Minibinder mutants against a Bacillota prophage protein

The target is a prophage protein from Bacillota: MLKTNKSITLTGYSIIENKQVAYMNATISTDGGNVGSVTRSIQNQELYNANKVEVRADMDAFDKQLYAIEDELVGGATSEA

The starting minibinder has 91 residues: SRFMRLVPLLIKMAREEATKDETVELLQMIDAIAKKASQADQNRIFTIIGLVQDKKKVPQAVADMRQLAKENPNDEGIQTIARAFEEVANN

Backbone model:
């Protein structure tokens, strides 16, 4: 009996002044659309502190892409509001 | 080979001389090389990259990468990255 498991990995970097400031990684199972893991870490605290608006915008853009992939895989929106 | 490109990029990063495009290229190469490592080890690699991009923390980054390689003797990706970090230490 063949069993398979498929997943999508999304990786993102926020780069300020030519340096990695934030690293983001997420894995999404294509079999159920579950986000299996999500990682976010700050790699340069000084540049983050000086550039929070841009770095946070990059982190938000990553999350938006992640949720779009998740929603496409599972048919998305809930009717609960 | 990826190693032959990885080393010059990493040296540039350690000297704070990498361009944005070179930084993106290096990060994408590290991600591809480390793809089979556990997520925890991948996170640690990118933390170590955060250290190596600051001249004052290069010795710490090299030491941390050596330790990660000792913990993962059979992970070819981690060993490849560690060899590149040894070239940074020698330059």
């Amino acid at each position: 009996m063949l069993k398979t498991n498929k997943s999508i990995t999304l990786t993102g970097y926020s780069i300020i002044e030519n340096k990695q400031v934030a690293y983001m990684n997420a894995t999404i199972s294509t079999d159920g659309g579950n986000v299996g893991s999500v990682t976010r870490s700050i790699q340069n605290q000084e540049l983050y502190n000086a550039n929070k608006v841009e770095v946070r915008a990059d982190m938000d853009a990553f999350d938006k892409q992640l949720y779009a992939i998740e929603d496409e895989l599972v048919g998305g929106a809930t009717s609960e509001a | 080979s990826r190693f032959m490109r990885l080393v010059p990029l990493l040296i540039k990063m350690a000297r704070e001389e990498a361009t944005k495009d070179e930084t993106v290229e290096l990060l994408q190469m590290i991600d591809a090389i480390a793809k089979k490592a556990s997520q925890a080890d991948q996170n640690r690699i990118f933390t170590i990259i955060g250290l190596v991009q600051d001249k004052k923390k290069v010795p710490q980054a090299v030491a941390d990468m050596r330790q990660l390689a000792k913990e993962n003797p059979n992970d070819e990706g981690i060993q490849t990255i560690a060899r590149a970090f040894e070239e940074v230490a020698n330059n």

The site spans target strands carrying Y13, I15, K19, Q20, Y23, N25 and T39, with N18 and Q43 in adjoining loops. Binder helix 2 lies against target Y13, I15 and N18, and helix 3 reaches from target N25 and T39 to K19 and Q20. In a binder loop, E16 forms a salt bridge with target K19.

All interfaces here are computer models, and effects on binding are predicted from them, not measured. Each mutant is made from, and compared with, the best design so far, called the parent.

L27F enlarges a helix 2 leucine that rests against target Y13, I15 and Q20 and makes a backbone hydrogen bond to Y13. The calculation strongly disfavors it. No reliable bound arrangement emerges, which suggests that a rigid ring does not fit the leucine's space.

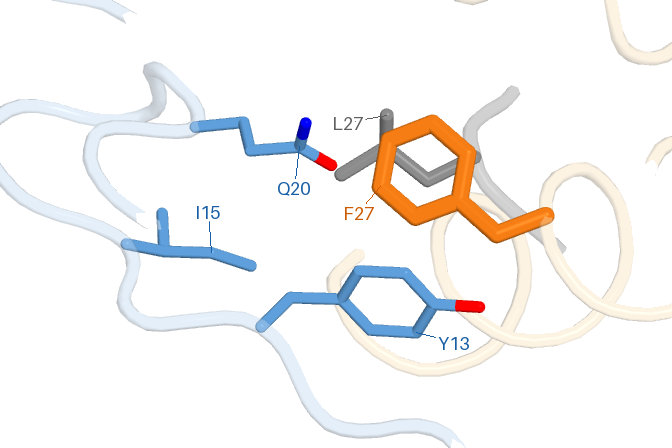
L27F, with the old side chain in gray, the new one in orange, and target Y13, I15 and Q20 in blue. The close-ups each come from a single predicted structure, whose polar contacts are dashed; the text counts only contacts that most of the models share.

N43A trims a helix 3 asparagine that touches and hydrogen bonds to target T39. The calculation is indifferent, and the parent stays. Alanine only grazes target Y23 and T39, while binder Q39 gains a hydrogen bond to target S37. The original bond seems dispensable, or is compensated.

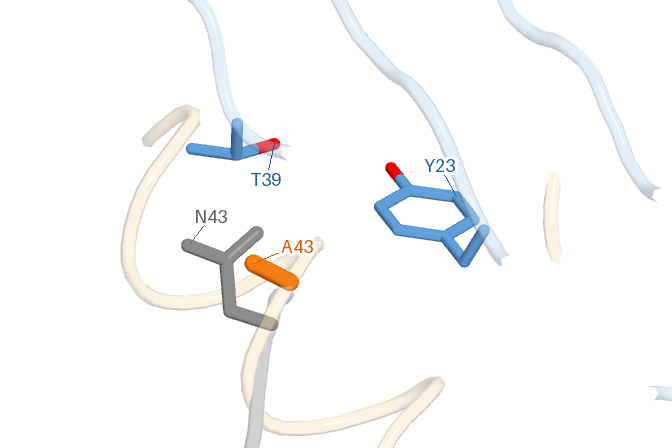
N43A beside target Y23 and T39.

L27K puts a charge where leucine meets target Y13, I15 and Q20, and T47I replaces a helix 3 threonine with a backbone hydrogen bond to target Q43. The pair is heavily disfavored. The binder cannot be placed with confidence. Partly burying a lysine is a plausible cause, though the two mutations are not separated.

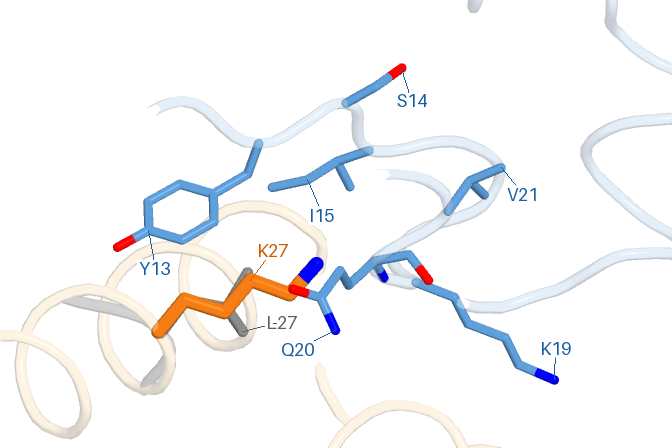
L27K overlaid on the parent's pose, with target Y13, I15, K19 and Q20.

F46W changes the helix 3 ring that lies on target Y13 and Y23, at a position with a backbone hydrogen bond to target Q20. This mutant is favored by the calculation and becomes the parent. Tryptophan leans on target Y13, Q20 and Y23, and its partly polar ring may suit these neighbors. Elsewhere, binder D31 gains a hydrogen bond to target Y13, binder K20 takes over from L27 against target I15, and binder N43 loses its hold on target T39.

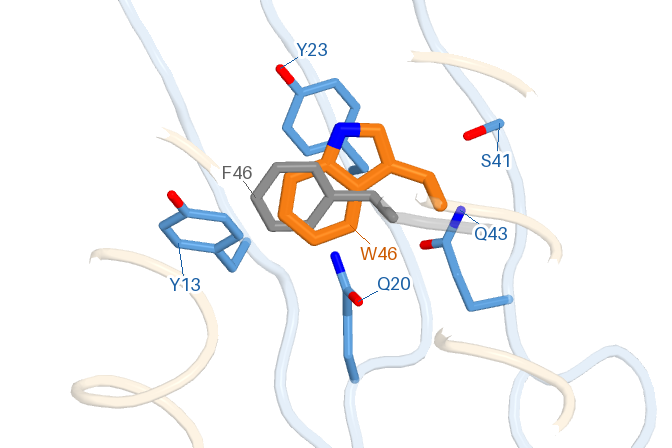
F46W among target Y13, Q20, Y23, S41 and Q43.

N43V alters the asparagine that now only brushes target T39. It is disfavored by a wide margin. The model yields no dependable complex. Since alanine is tolerated in the earlier parent, the likelier problem is valine's branched shape, which sits poorly in helices, rather than loss of the amide.

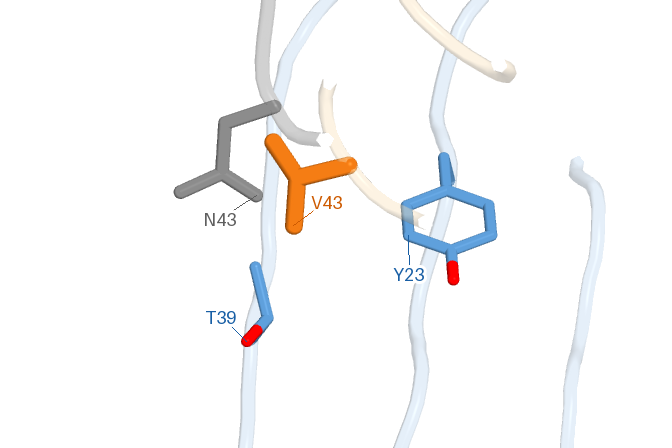
N43V near target Y23 and T39.

K20S shortens a helix 2 lysine that lies along target I15 and has a backbone hydrogen bond to target N18. The calculation disfavors the change. Serine keeps that bond and adds another to N18, but gives up I15, and binder T23 no longer nestles against target N18. The lost packing apparently outweighs the new bond.

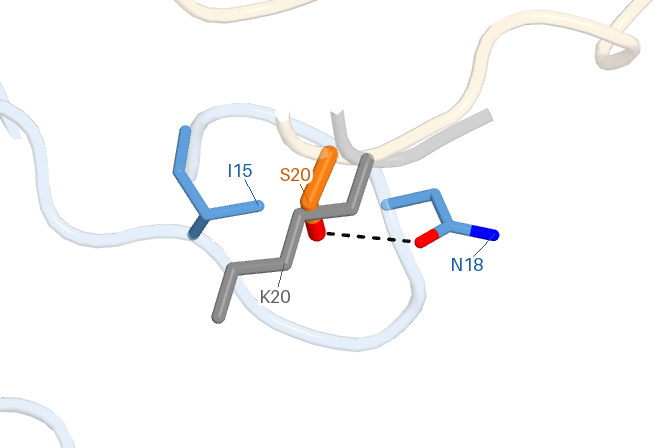
K20S with target I15 and N18.

A18N replaces a binder loop alanine that just reaches the target's own N18. This mutant is disfavored. The new side chain is equally peripheral, and binder T23 gains contact with target I15, so the contacts do not explain the result.

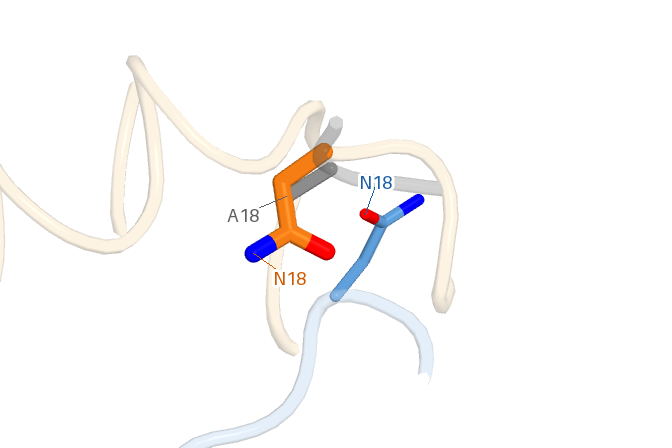
Binder mutation A18N next to target N18.

W46S removes the large ring that covers target Y13, Q20 and Y23. The mutant is neither favored nor disfavored, so tryptophan is retained. Serine still touches target Y23 and forms a hydrogen bond to target Q43, while binder Q39 loses contact with target T39. A polar interaction seems able to stand in for bulk here.

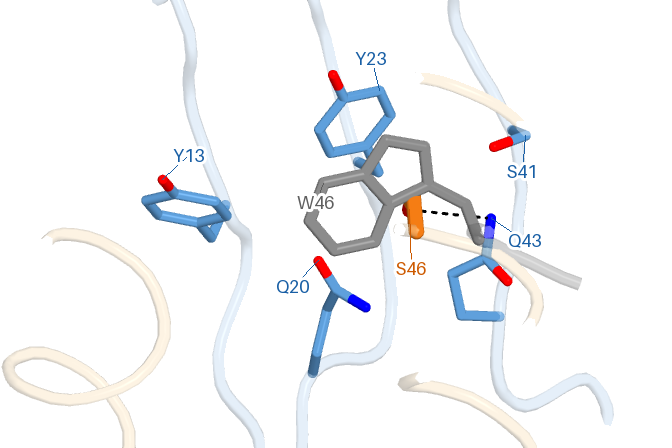
W46S among target Y13, Q20, Y23 and Q43.

T19L changes a loop threonine at the fringe of target N18, and L27Y replaces the leucine against target Y13 and Q20. Together they are strongly disfavored by the calculation. No trustworthy pose results. The loop mutation may contribute, but the likeness to L27F points to a ring fitting badly at position 27.

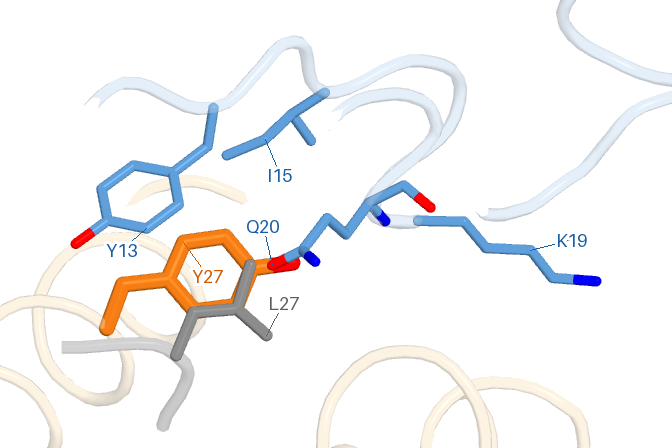
L27Y with target Y13, I15, K19 and Q20.

K35Y swaps a loop lysine that skims target T9, T11, Y23 and N25. The calculation favors it, and it is carried forward alongside W46. Tyrosine makes no persistent contact with the target, so the interface offers no clear reason for the gain.

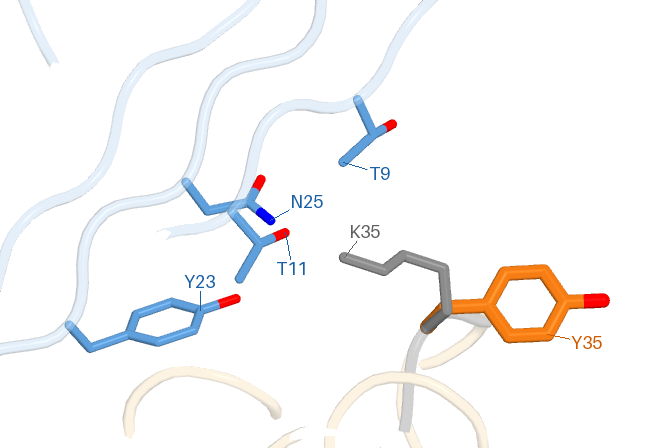
K35Y near target T9, T11, Y23 and N25.

D31Y replaces a helix 2 aspartate that now hydrogen bonds to target Y13 and Y23, and Q42Y replaces a helix 3 glutamine that lightly touches Y23. The combination is sharply disfavored. The complex is too uncertain for its contacts to be read. Lost hydrogen bonds and crowding around the target tyrosines are both plausible, and neither mutation can be singled out.

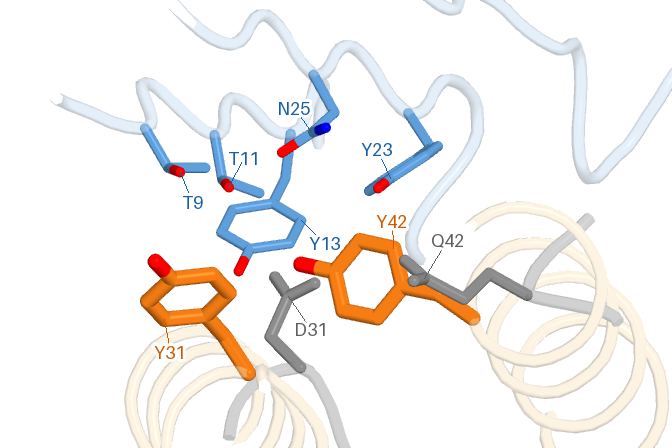
D31Y and Q42Y with target T11, Y13, Y23 and N25.

W46H puts a smaller ring in place of the tryptophan, which in this parent rests on target Q20 and Y23. It is favored, and H46 joins the parent. Histidine lies against target Y13 and Y23 and hydrogen bonds to Q20. Binder Q39 gains hydrogen bonds to target Y23 and N25, as binder D31 loses its bond to Y23. Histidine probably combines the ring contact of tryptophan with the kind of polar bonding serine offers.

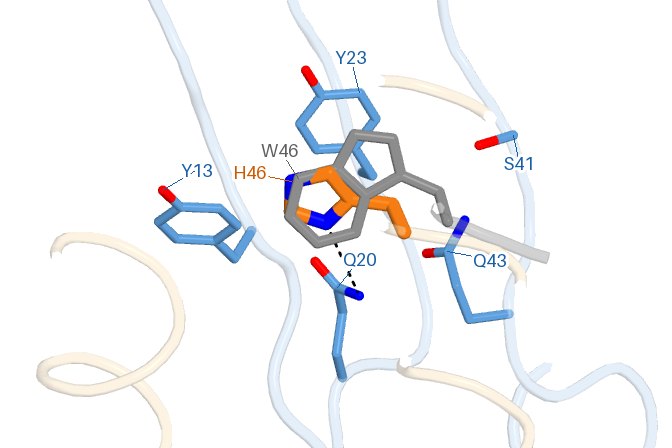
W46H among target Y13, Q20, Y23 and Q43.

V24I extends a helix 2 valine that sits on target I15, and T47D replaces a threonine that now has no lasting target contact. The calculation favors the pair, and both are kept. Isoleucine stays on I15, and aspartate hydrogen bonds to target Q43. Binder Q39 settles against target N25, while binder K20 leaves target I15. Either a fuller hydrophobic contact or the new hydrogen bond could account for the gain.

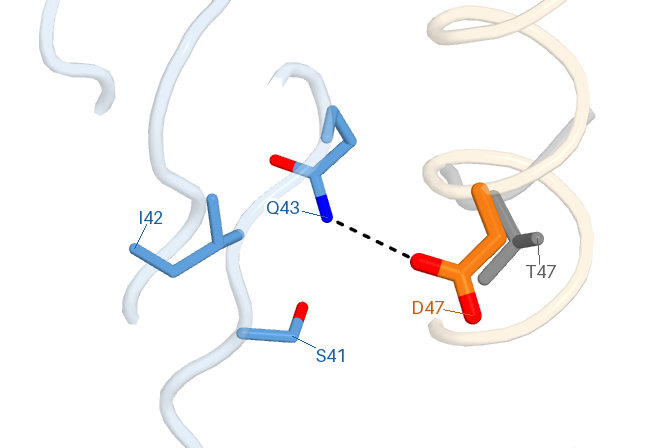
T47D beside target S41, I42 and Q43.

G50D adds a side chain at a helix 3 glycine that scarcely meets target Q43. It is strongly disfavored. Aspartate presses on Q43 without a hydrogen bond, and binder T23 replaces E16 in packing against target K19. An unsatisfied charge in a tight space may be the cost.

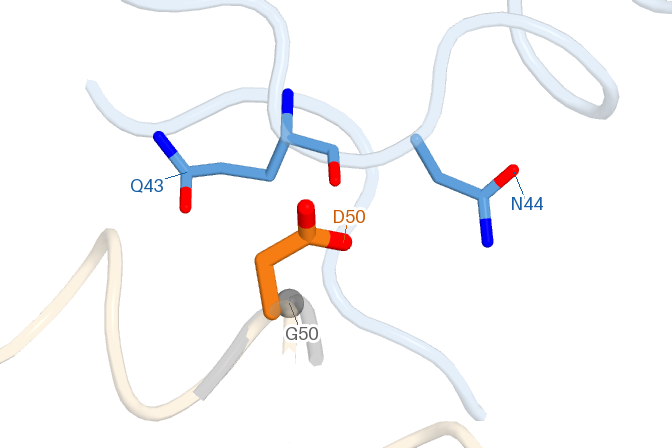
G50D near target Q43 and N44.

Q53Y replaces a helix 3 glutamine that lies across target K19 and Q20, with a backbone hydrogen bond to K19 and a hydrogen bond to the backbone of Q20. The calculation disfavors this by a large margin. Tyrosine still touches K19 but bonds to the backbone of target N18 instead, and binder E16 loses its salt bridge. The ring probably cannot reproduce the glutamine's bonding geometry.

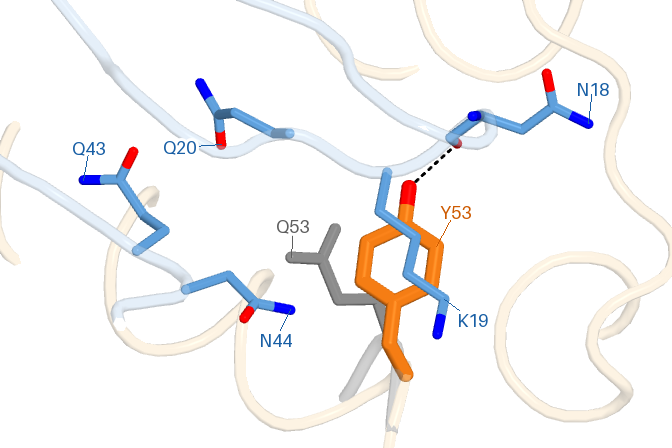
Q53Y with target N18, K19 and Q20.

Q53K puts a positive charge in place of that same glutamine on target K19 and Q20. It too is heavily disfavored. Lysine touches target K19 and N44 without hydrogen bonding, and the salt bridge from binder E16 again disappears. Repulsion from K19 may add to the penalty, but both substitutions suggest that the amide itself matters.

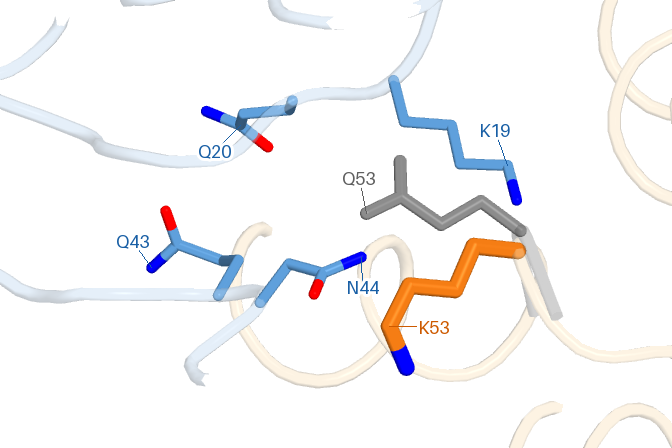
Q53K with target K19, Q20 and N44.

The best design carries V24I, K35Y, F46H and T47D. It is strongly favored over the start, and its interface is predicted with confidence.

Its sequence is: SRFMRLVPLLIKMAREEATKDETIELLQMIDAIAYKASQADQNRIHDIIGLVQDKKKVPQAVADMRQLAKENPNDEGIQTIARAFEEVANN

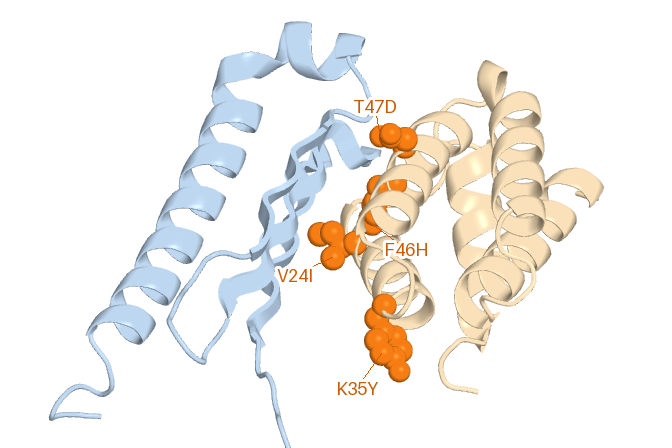
The whole final complex, with the target in pale blue, the binder in pale orange, and side chains that differ from the start as orange spheres.

The predictions favor a binder with a compact aliphatic patch surrounded by well-matched polar groups. On helix 2, that means L27 against target Y13 and Q20, I24 on target I15, and D31 hydrogen bonded to target Y13. Binder K20 and T23 hold target N18, and binder E16 pairs with target K19.

On helix 3, the predictions favor Q53 for bonding to the target backbone at Q20, and Q39 reaches target Y23 and N25. Binder position 46 appears to need polarity more than size, with histidine best among the residues tried. Binder D47 bonds to target Q43, though its benefit is seen only together with I24. In the binder loop, Y35 is favored without an evident contact.

The binder changes to avoid are rings, and probably charge, at 27, valine at 43, aspartate at 50, tyrosine or lysine at 53, and paired tyrosines at 31 and 42. Serine at 20 and asparagine at 18 carry smaller predicted penalties.